# Reshaping a minibinder against a DUF7793 protein

We start with a helical minibinder of 90 residues, modelled against a Bacteroidota DUF7793 domain-containing protein, possibly just one domain of it. Structures and binding effects alike are computed, so please take none of them as laboratory results.

Here is the target: MKKIITKTAEFSLDKRGFLKIVFLNNTEDIDESEVNIHIKAAGEIAGYSKLAVLADVRLGSHSIDKKAKEMIATYNMKKAEAIIINSLAHRIIGNFYLKLSKRMNKNFPVKLFLNEKEAIQWLLTYV

And here is the starting design: SRRDREYLAYLDYLIENKSEAELERIFDSGEVYRIEDRAAASVLPAVLANPRVEEIIDRWGDAMVDGNYRAAMRANRELLELVIEIKAAQ

Computed backbone of the complex, before any changes:
Amino acid sequence: MKKIITKTAEFSLDKRGFLKIVFLNNTEDIDESEVNIHIKAAGEIAGYSKLAVLADVRLGSHSIDKKAKEMIATYNMKKAEAIIINSLAHRIIGNFYLKLSKRMNKNFPVKLFLNEKEAIQWLLTYV
Amino acid sequence: SRRDREYLAYLDYLIENKSEAELERIFDSGEVYRIEDRAAASVLPAVLANPRVEEIIDRWGDAMVDGNYRAAMRANRELLELVIEIKAAQ
């Protein structure tokens, strides 16, 4: 199974046909450079095609600067995105991401989940 | 708890004494999120299930998208107060 590990996240293709991104348990900042690395990793894993994306942020506490947030919000090579959260901070910041993504004219659904099972169930309807 | 009430007082101080630019930098630091996470940790499922929480977070998001950081901080203060209320009901 092909994996790409950056300073902040592990990228892989799940056997069920979605891009899986697991944020690492460290305090590295996510800046523009790190987002560019994430985009390249996603492309290499996904064969530069649109895929459904599972983003697991439960272990992550990475600060994301404003420009990096805007870059993430404008990235549109996703069929759908399920984000697994486990804190109030994640819920609050995730809601901002959803609103910013909508304003940036994204054309795919994004949804937050408290657990992996529900996230995958939902995400598989877009595979 | 006494710590939670201290957090409320701190948010009131920030709202009353900081400029919009300063509030933006405080949000970027992550400090406010850590305060609310600490307060909500023991009751997270109840907090996330509460429809008043959803309403507050929605207003917070609108304020943040518009760059109205004082309004966003007021929503954080309101959210913390609701978390305290939820904890007291447990």

Binder helices 3 to 6 meet a largely helical patch of the target. Its hydrophobic residues include Leu88, Ile92, Ile93 and Phe96, with polar Asn95 and positively charged Arg91, Lys99 and Arg103 alongside. Each step makes swaps in the best design so far, which we call the template, and is judged against it.

## Step 1: R34Q/G61S

Binder Arg34, in helix 3, has no lasting target contact, while Gly61, in helix 5, only grazes target Asn95, Phe96 and Lys99. The pair is predicted to be tolerated, with no gain, so the template stays. Gln34 still makes no steady contact. Ser61 hydrogen-bonds to Asn95 and the Phe96 backbone, but binder Asp62 stops packing on Lys99, perhaps offsetting that.

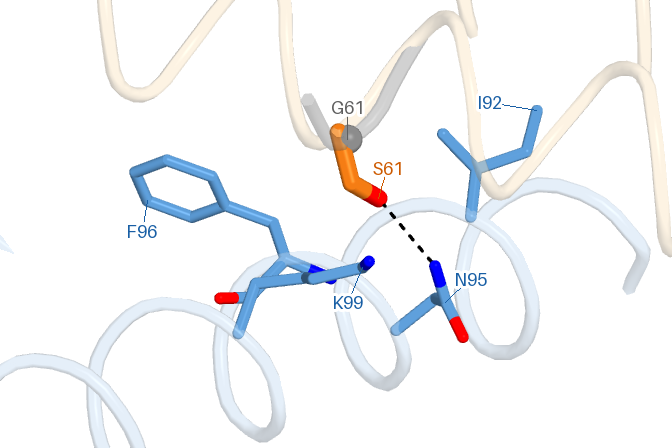
G61S beside target Asn95, Phe96 and Lys99, with the old side chain gray, the new one orange and target residues blue. Throughout, dashed lines are the polar contacts of just the one model drawn; the text counts only contacts that most of the models share.

## Step 2: I57L/D66E

In binder helix 5, Ile57 rests on target Arg91, Ile92 and Asn95, and Asp66 forms a salt bridge with Arg103. The predicted effect is neutral, and we keep the template. Leu57, similar in size and just as hydrophobic, preserves the contacts. Glu66 loses the bridge, which may therefore be dispensable.

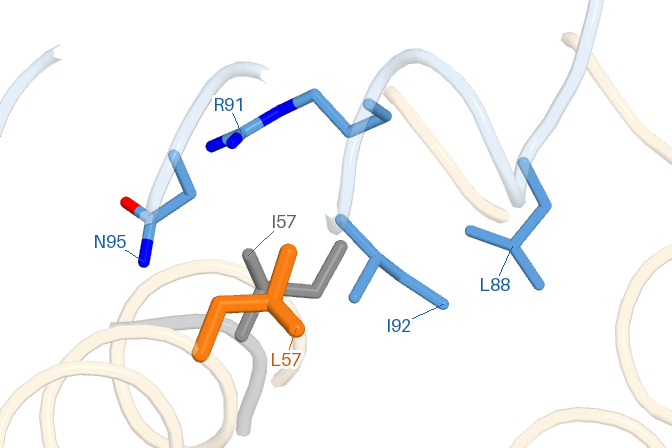
I57L with target Leu88, Arg91, Ile92 and Asn95.

## Step 3: I57D/D62E

Now binder Ile57 changes together with Asp62, which packs and pairs its charge with target Lys99. The calculation strongly disfavors this and finds no reliable pose. Burying a carboxylate against target Ile92 seems a likelier culprit than lengthening an acid, though the swaps are not separated.

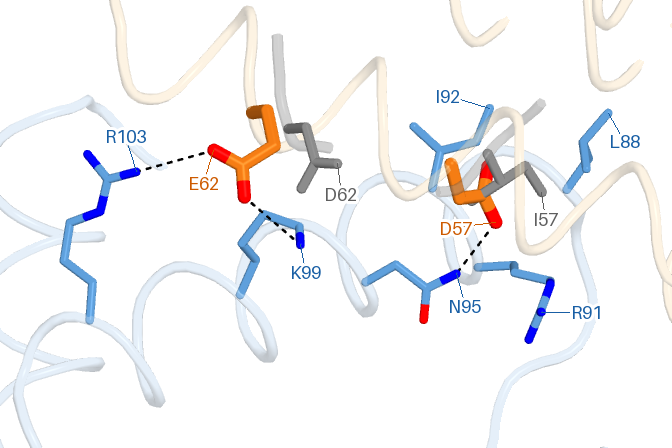
I57D/D62E with target Arg91, Ile92, Asn95 and Lys99.

## Step 4: L48F/G61S

Leu48, in binder helix 4, touches target Arg91 and Leu114, and Gly61 skims the target helix. These swaps are predicted to be advantageous, and both enter the template. Phe48 keeps the old partners, extends to target Ser87 and Leu88, and adds a backbone hydrogen bond to Arg91. Ser61 again bonds to Asn95 and Phe96. Since serine brought no gain in step 1, the broad ring is the likelier contributor.

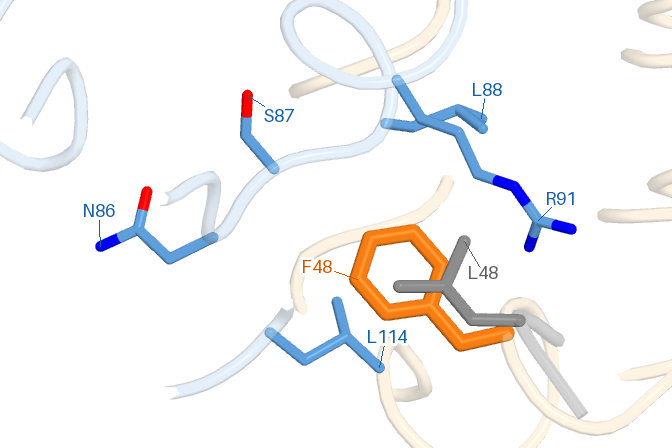
L48F among target Ser87, Leu88, Arg91 and Leu114.

## Step 5: I57F/D58I

We return to binder Ile57, lying on target Arg91, Ile92 and Asn95, and its neighbor Asp58, bridged to Lys99. The predicted effect is strongly negative. With no dependable pose, we can only infer that the ring crowds a snug site, that the lost charge matters, or both.

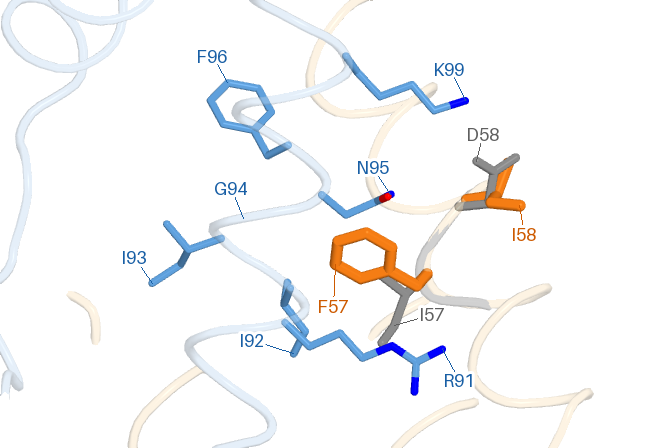
I57F/D58I overlaid on the template's pose, near target Arg91, Ile92, Asn95 and Lys99.

## Step 6: D37S/S61Y

Asp37, in binder helix 3, hydrogen-bonds to the backbone of target Leu88 and Ala89, while Ser61 bonds to Asn95 and Phe96. The calculation disfavors the pair. Ser37 holds only the Ala89 bond, and Tyr61 trades its hydrogen bonds for packing on Phe96 and Lys99. Binder Phe48 also slips off Ser87 and Leu88, so tyrosine may be too bulky to let the helices settle.

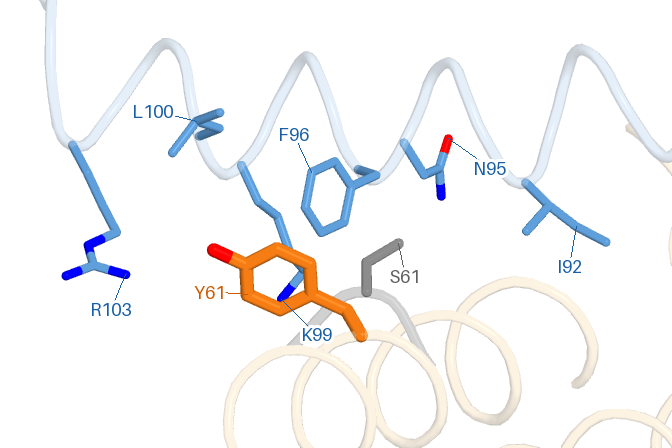
S61Y beside target Asn95, Phe96 and Lys99.

## Step 7: L44W/F48I

Along binder helix 4, Leu44 and Phe48 both cover target Ser87 and Leu88, with Phe48 also reaching Arg91 and Leu114. This combination is predicted to be damaging. Trp44 adds target Asn86, but Ile48 retains only its packing on Arg91 and Leu114. Extra bulk one turn away apparently cannot replace the ring.

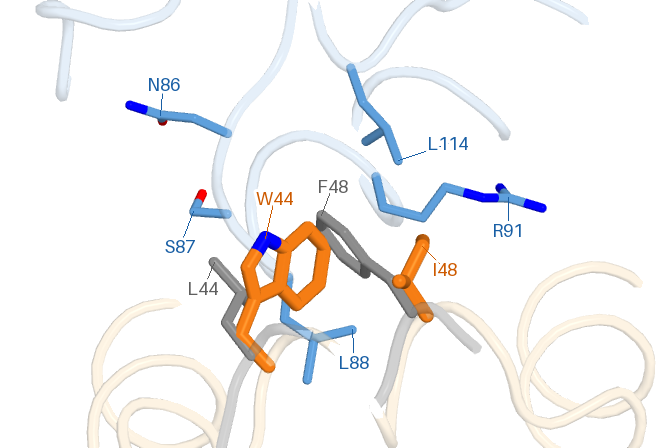
L44W/F48I with target Asn86, Ser87, Leu88, Arg91 and Leu114.

## Step 8: Y33G/D37G

In binder helix 3, Tyr33 lies over target Ile92 and Ile93, and Asp37 grips the backbone of Leu88 and Ala89. Here the predicted effect is negative. The glycines merely brush Ala89 and Leu88. Hydrophobic cover and hydrogen bonds vanish together, and glycine may also loosen the helix.

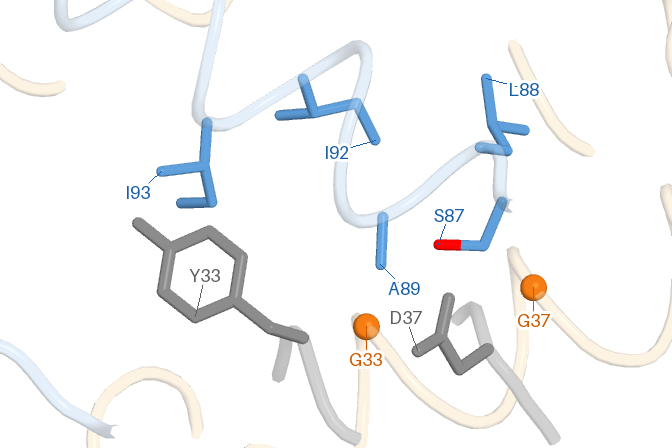
Y33G/D37G near target Leu88, Ala89, Ile92 and Ile93.

## Step 9: S61H/D66Y

Binder Ser61 bonds to target Asn95 and Phe96, and Asp66 pairs with Arg103. The swaps are disfavored by the calculation. The binder shifts: His61 now bonds to the backbone of target Val110, Tyr66 hardly reaches Lys102, and binder Asp37 loses its bond to Ala89. Possibly the original pose has no room for a ring at position 61.

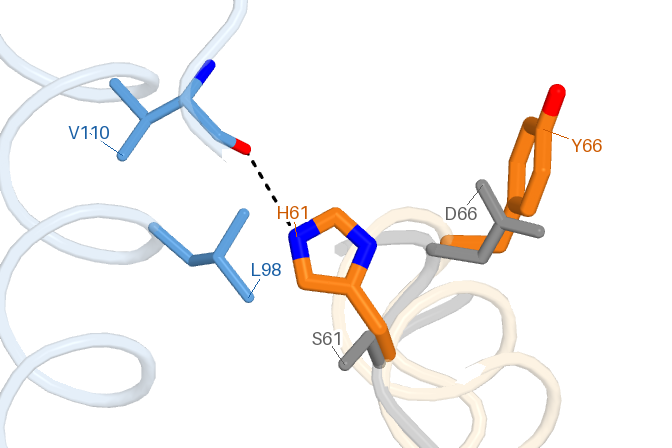
S61H/D66Y with target Leu98 and Val110, the old binder overlaid on the new pose.

## Step 10: Y33R/D62S

Binder Tyr33 covers target Ile92 and Ile93, while Asp62 is bridged to Lys99. The pair is predicted to be severely damaging. Arg33 packs only on target Ala89, and Ser62 scarcely meets Lys99. Uncovering the isoleucines and breaking the salt bridge could each contribute.

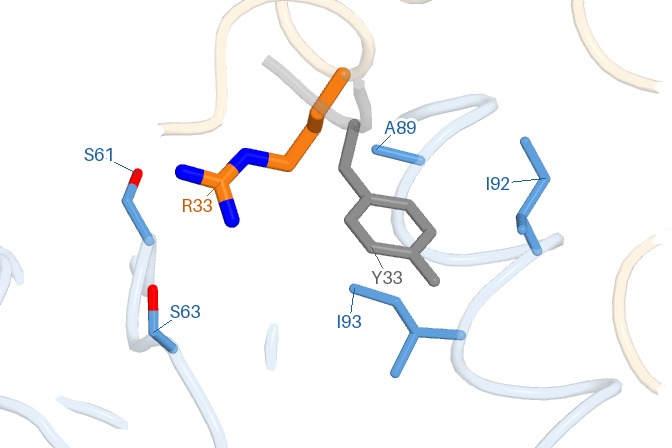
Y33R near target Ala89, Ile92 and Ile93.

## Step 11: E36F/F48L

Glu36, in binder helix 3, leans on target Ile92, and Phe48 spans Ser87, Leu88, Arg91 and Leu114. The predicted effect turns out negative. Phe36 packs on Leu88 and Ile92, but Leu48 falls back to just Arg91 and Leu114. That fits step 7 in suggesting that the ring's reach at position 48 matters.

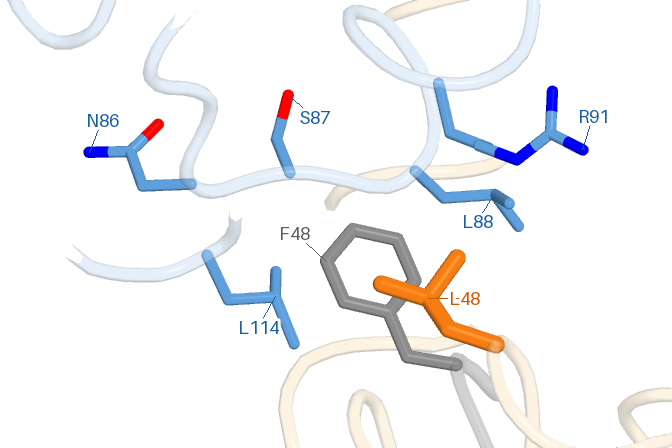
F48L among target Ser87, Leu88, Arg91 and Leu114.

## Step 12: E54Q/G67D

Glu54, in binder helix 5, makes only glancing contact with target Arg91, and Gly67, in a loop, has no steady partner. The calculation favors this pair, and both swaps join the template. Gln54 hydrogen-bonds to Arg91 and Asn95, plausibly because an amide can both donate and accept. Asp67 forms a salt bridge with target Lys66, and binder Asp58 gains a bond to Asn95. We cannot divide the credit between the swaps.

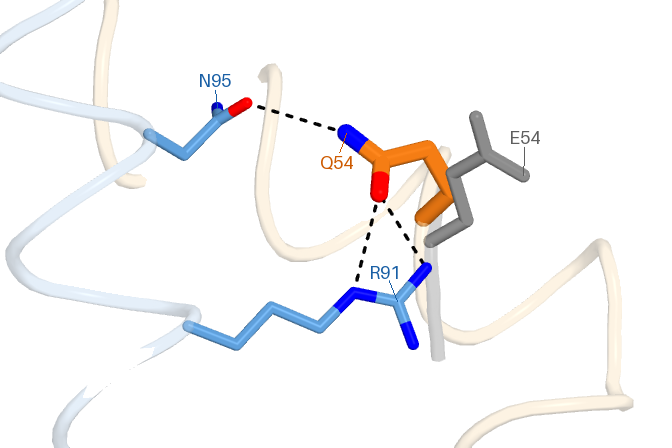
E54Q with target Arg91 and Asn95.

## Step 13: E36Q/Q54W

Binder Glu36 touches target Ile92, and Gln54 links Arg91 and Asn95. The predicted effect is sharply negative. Gln36 keeps Ile92 and adds Leu88, whereas Trp54 only packs on Arg91, and binder Asp58 loses its Asn95 bond too. A bulky ring probably disrupts this polar network.

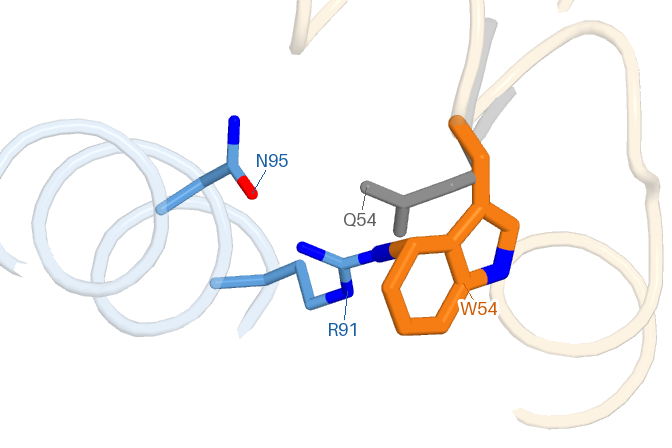
Q54W with target Arg91 and Asn95.

## Step 14: Y33R/D67T

We again replace binder Tyr33, over target Ile92 and Ile93, this time with Asp67, the partner of target Lys66. The variant is heavily disfavored by the calculation. Arg33 once more packs only on Ala89. Thr67 loses the bridge, although binder Glu24 picks up Lys66. Arginine is common to this setback and step 10, suggesting that positive charge suits this hydrophobic spot poorly.

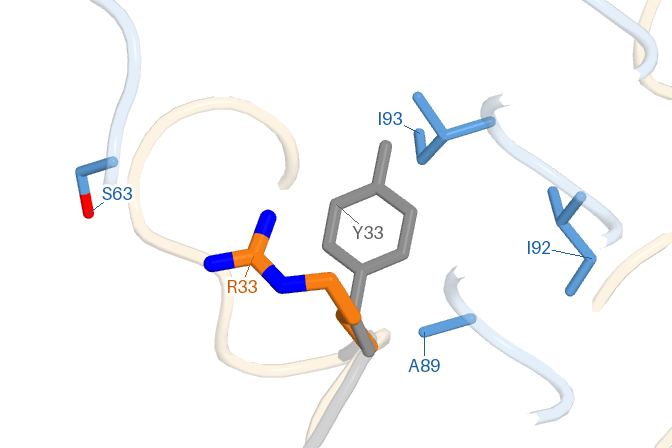
Y33R near target Ser63, Ala89, Ile92 and Ile93.

## Step 15: D37L/F48V

Binder Asp37 bonds to the backbone of target Leu88 and Ala89, and Phe48 spreads from Ser87 to Leu114. This pair is predicted to be highly damaging, and no trustworthy pose emerges. Leucine's side chain cannot hydrogen-bond, and valine is much shorter than phenylalanine, so both footholds may fail at once.

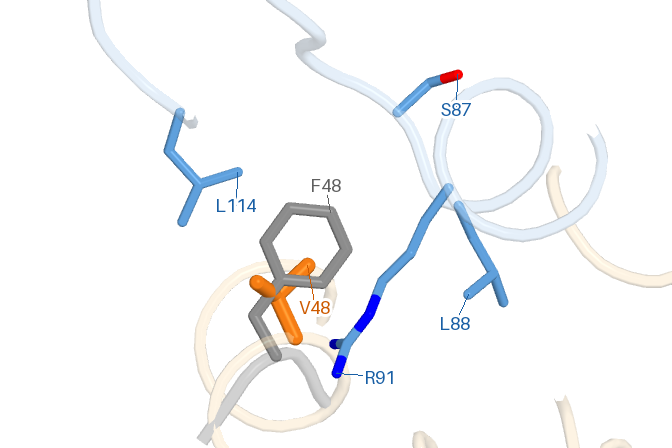
F48V overlaid on the template's pose, near target Ser87, Leu88, Arg91 and Leu114.

## Step 16: W60H/S61G

In binder helix 5, Trp60 packs on target Ile92, and Ser61 bonds to Asn95 and Phe96. The swaps are predicted to be tolerated, without improvement, so the template stands. His60 still touches Ile92, while Gly61 gives up the hydrogen bonds. As in step 1, those bonds appear to matter little.

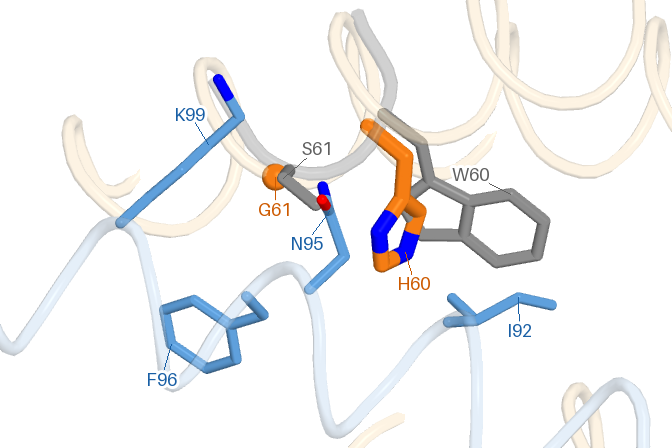
W60H/S61G with target Ile92, Asn95, Phe96 and Lys99.

## The resulting design

The best design comes from step 12 and carries L48F/E54Q/G61S/G67D. The calculation favors it greatly over the start and models its interface confidently.

Its sequence is: SRRDREYLAYLDYLIENKSEAELERIFDSGEVYRIEDRAAASVLPAVFANPRVQEIIDRWSDAMVDDNYRAAMRANRELLELVIEIKAAQ

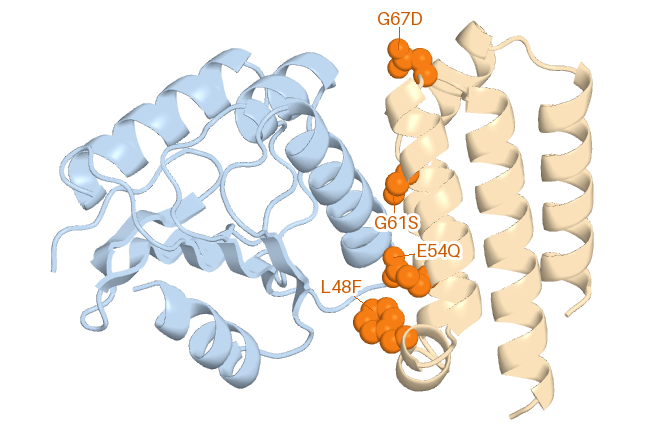
The whole complex, with the target pale blue, the binder pale orange and side chains that differ from the start as orange spheres.

## What this target wants

Remembering that swaps came in pairs, the predictions favor hydrophobic cover over target Leu88, Ile92, Ile93 and Phe96. That means binder Tyr33 on the isoleucines, Phe48 reaching from Leu88 to Leu114, and isoleucine or leucine at position 57. Binder Leu44, Val47, Met64, Val65 and Leu79 complete the modelled packing.

Around that core, they favor well-placed polar groups on the binder: Asp37 against the backbone of target Leu88 and Ala89, Gln54 between Arg91 and Asn95, Asp58 and Asp62 beside Lys99, and Asp67 beside Lys66. Binder position 61 does best when small, as glycine or serine, while positions 60 and 66 show some latitude.

The predictions argue against arginine at binder position 33, aspartate or phenylalanine at 57, smaller aliphatic side chains at 48, bulky rings at 54 or 61, and giving up the aspartate at 37.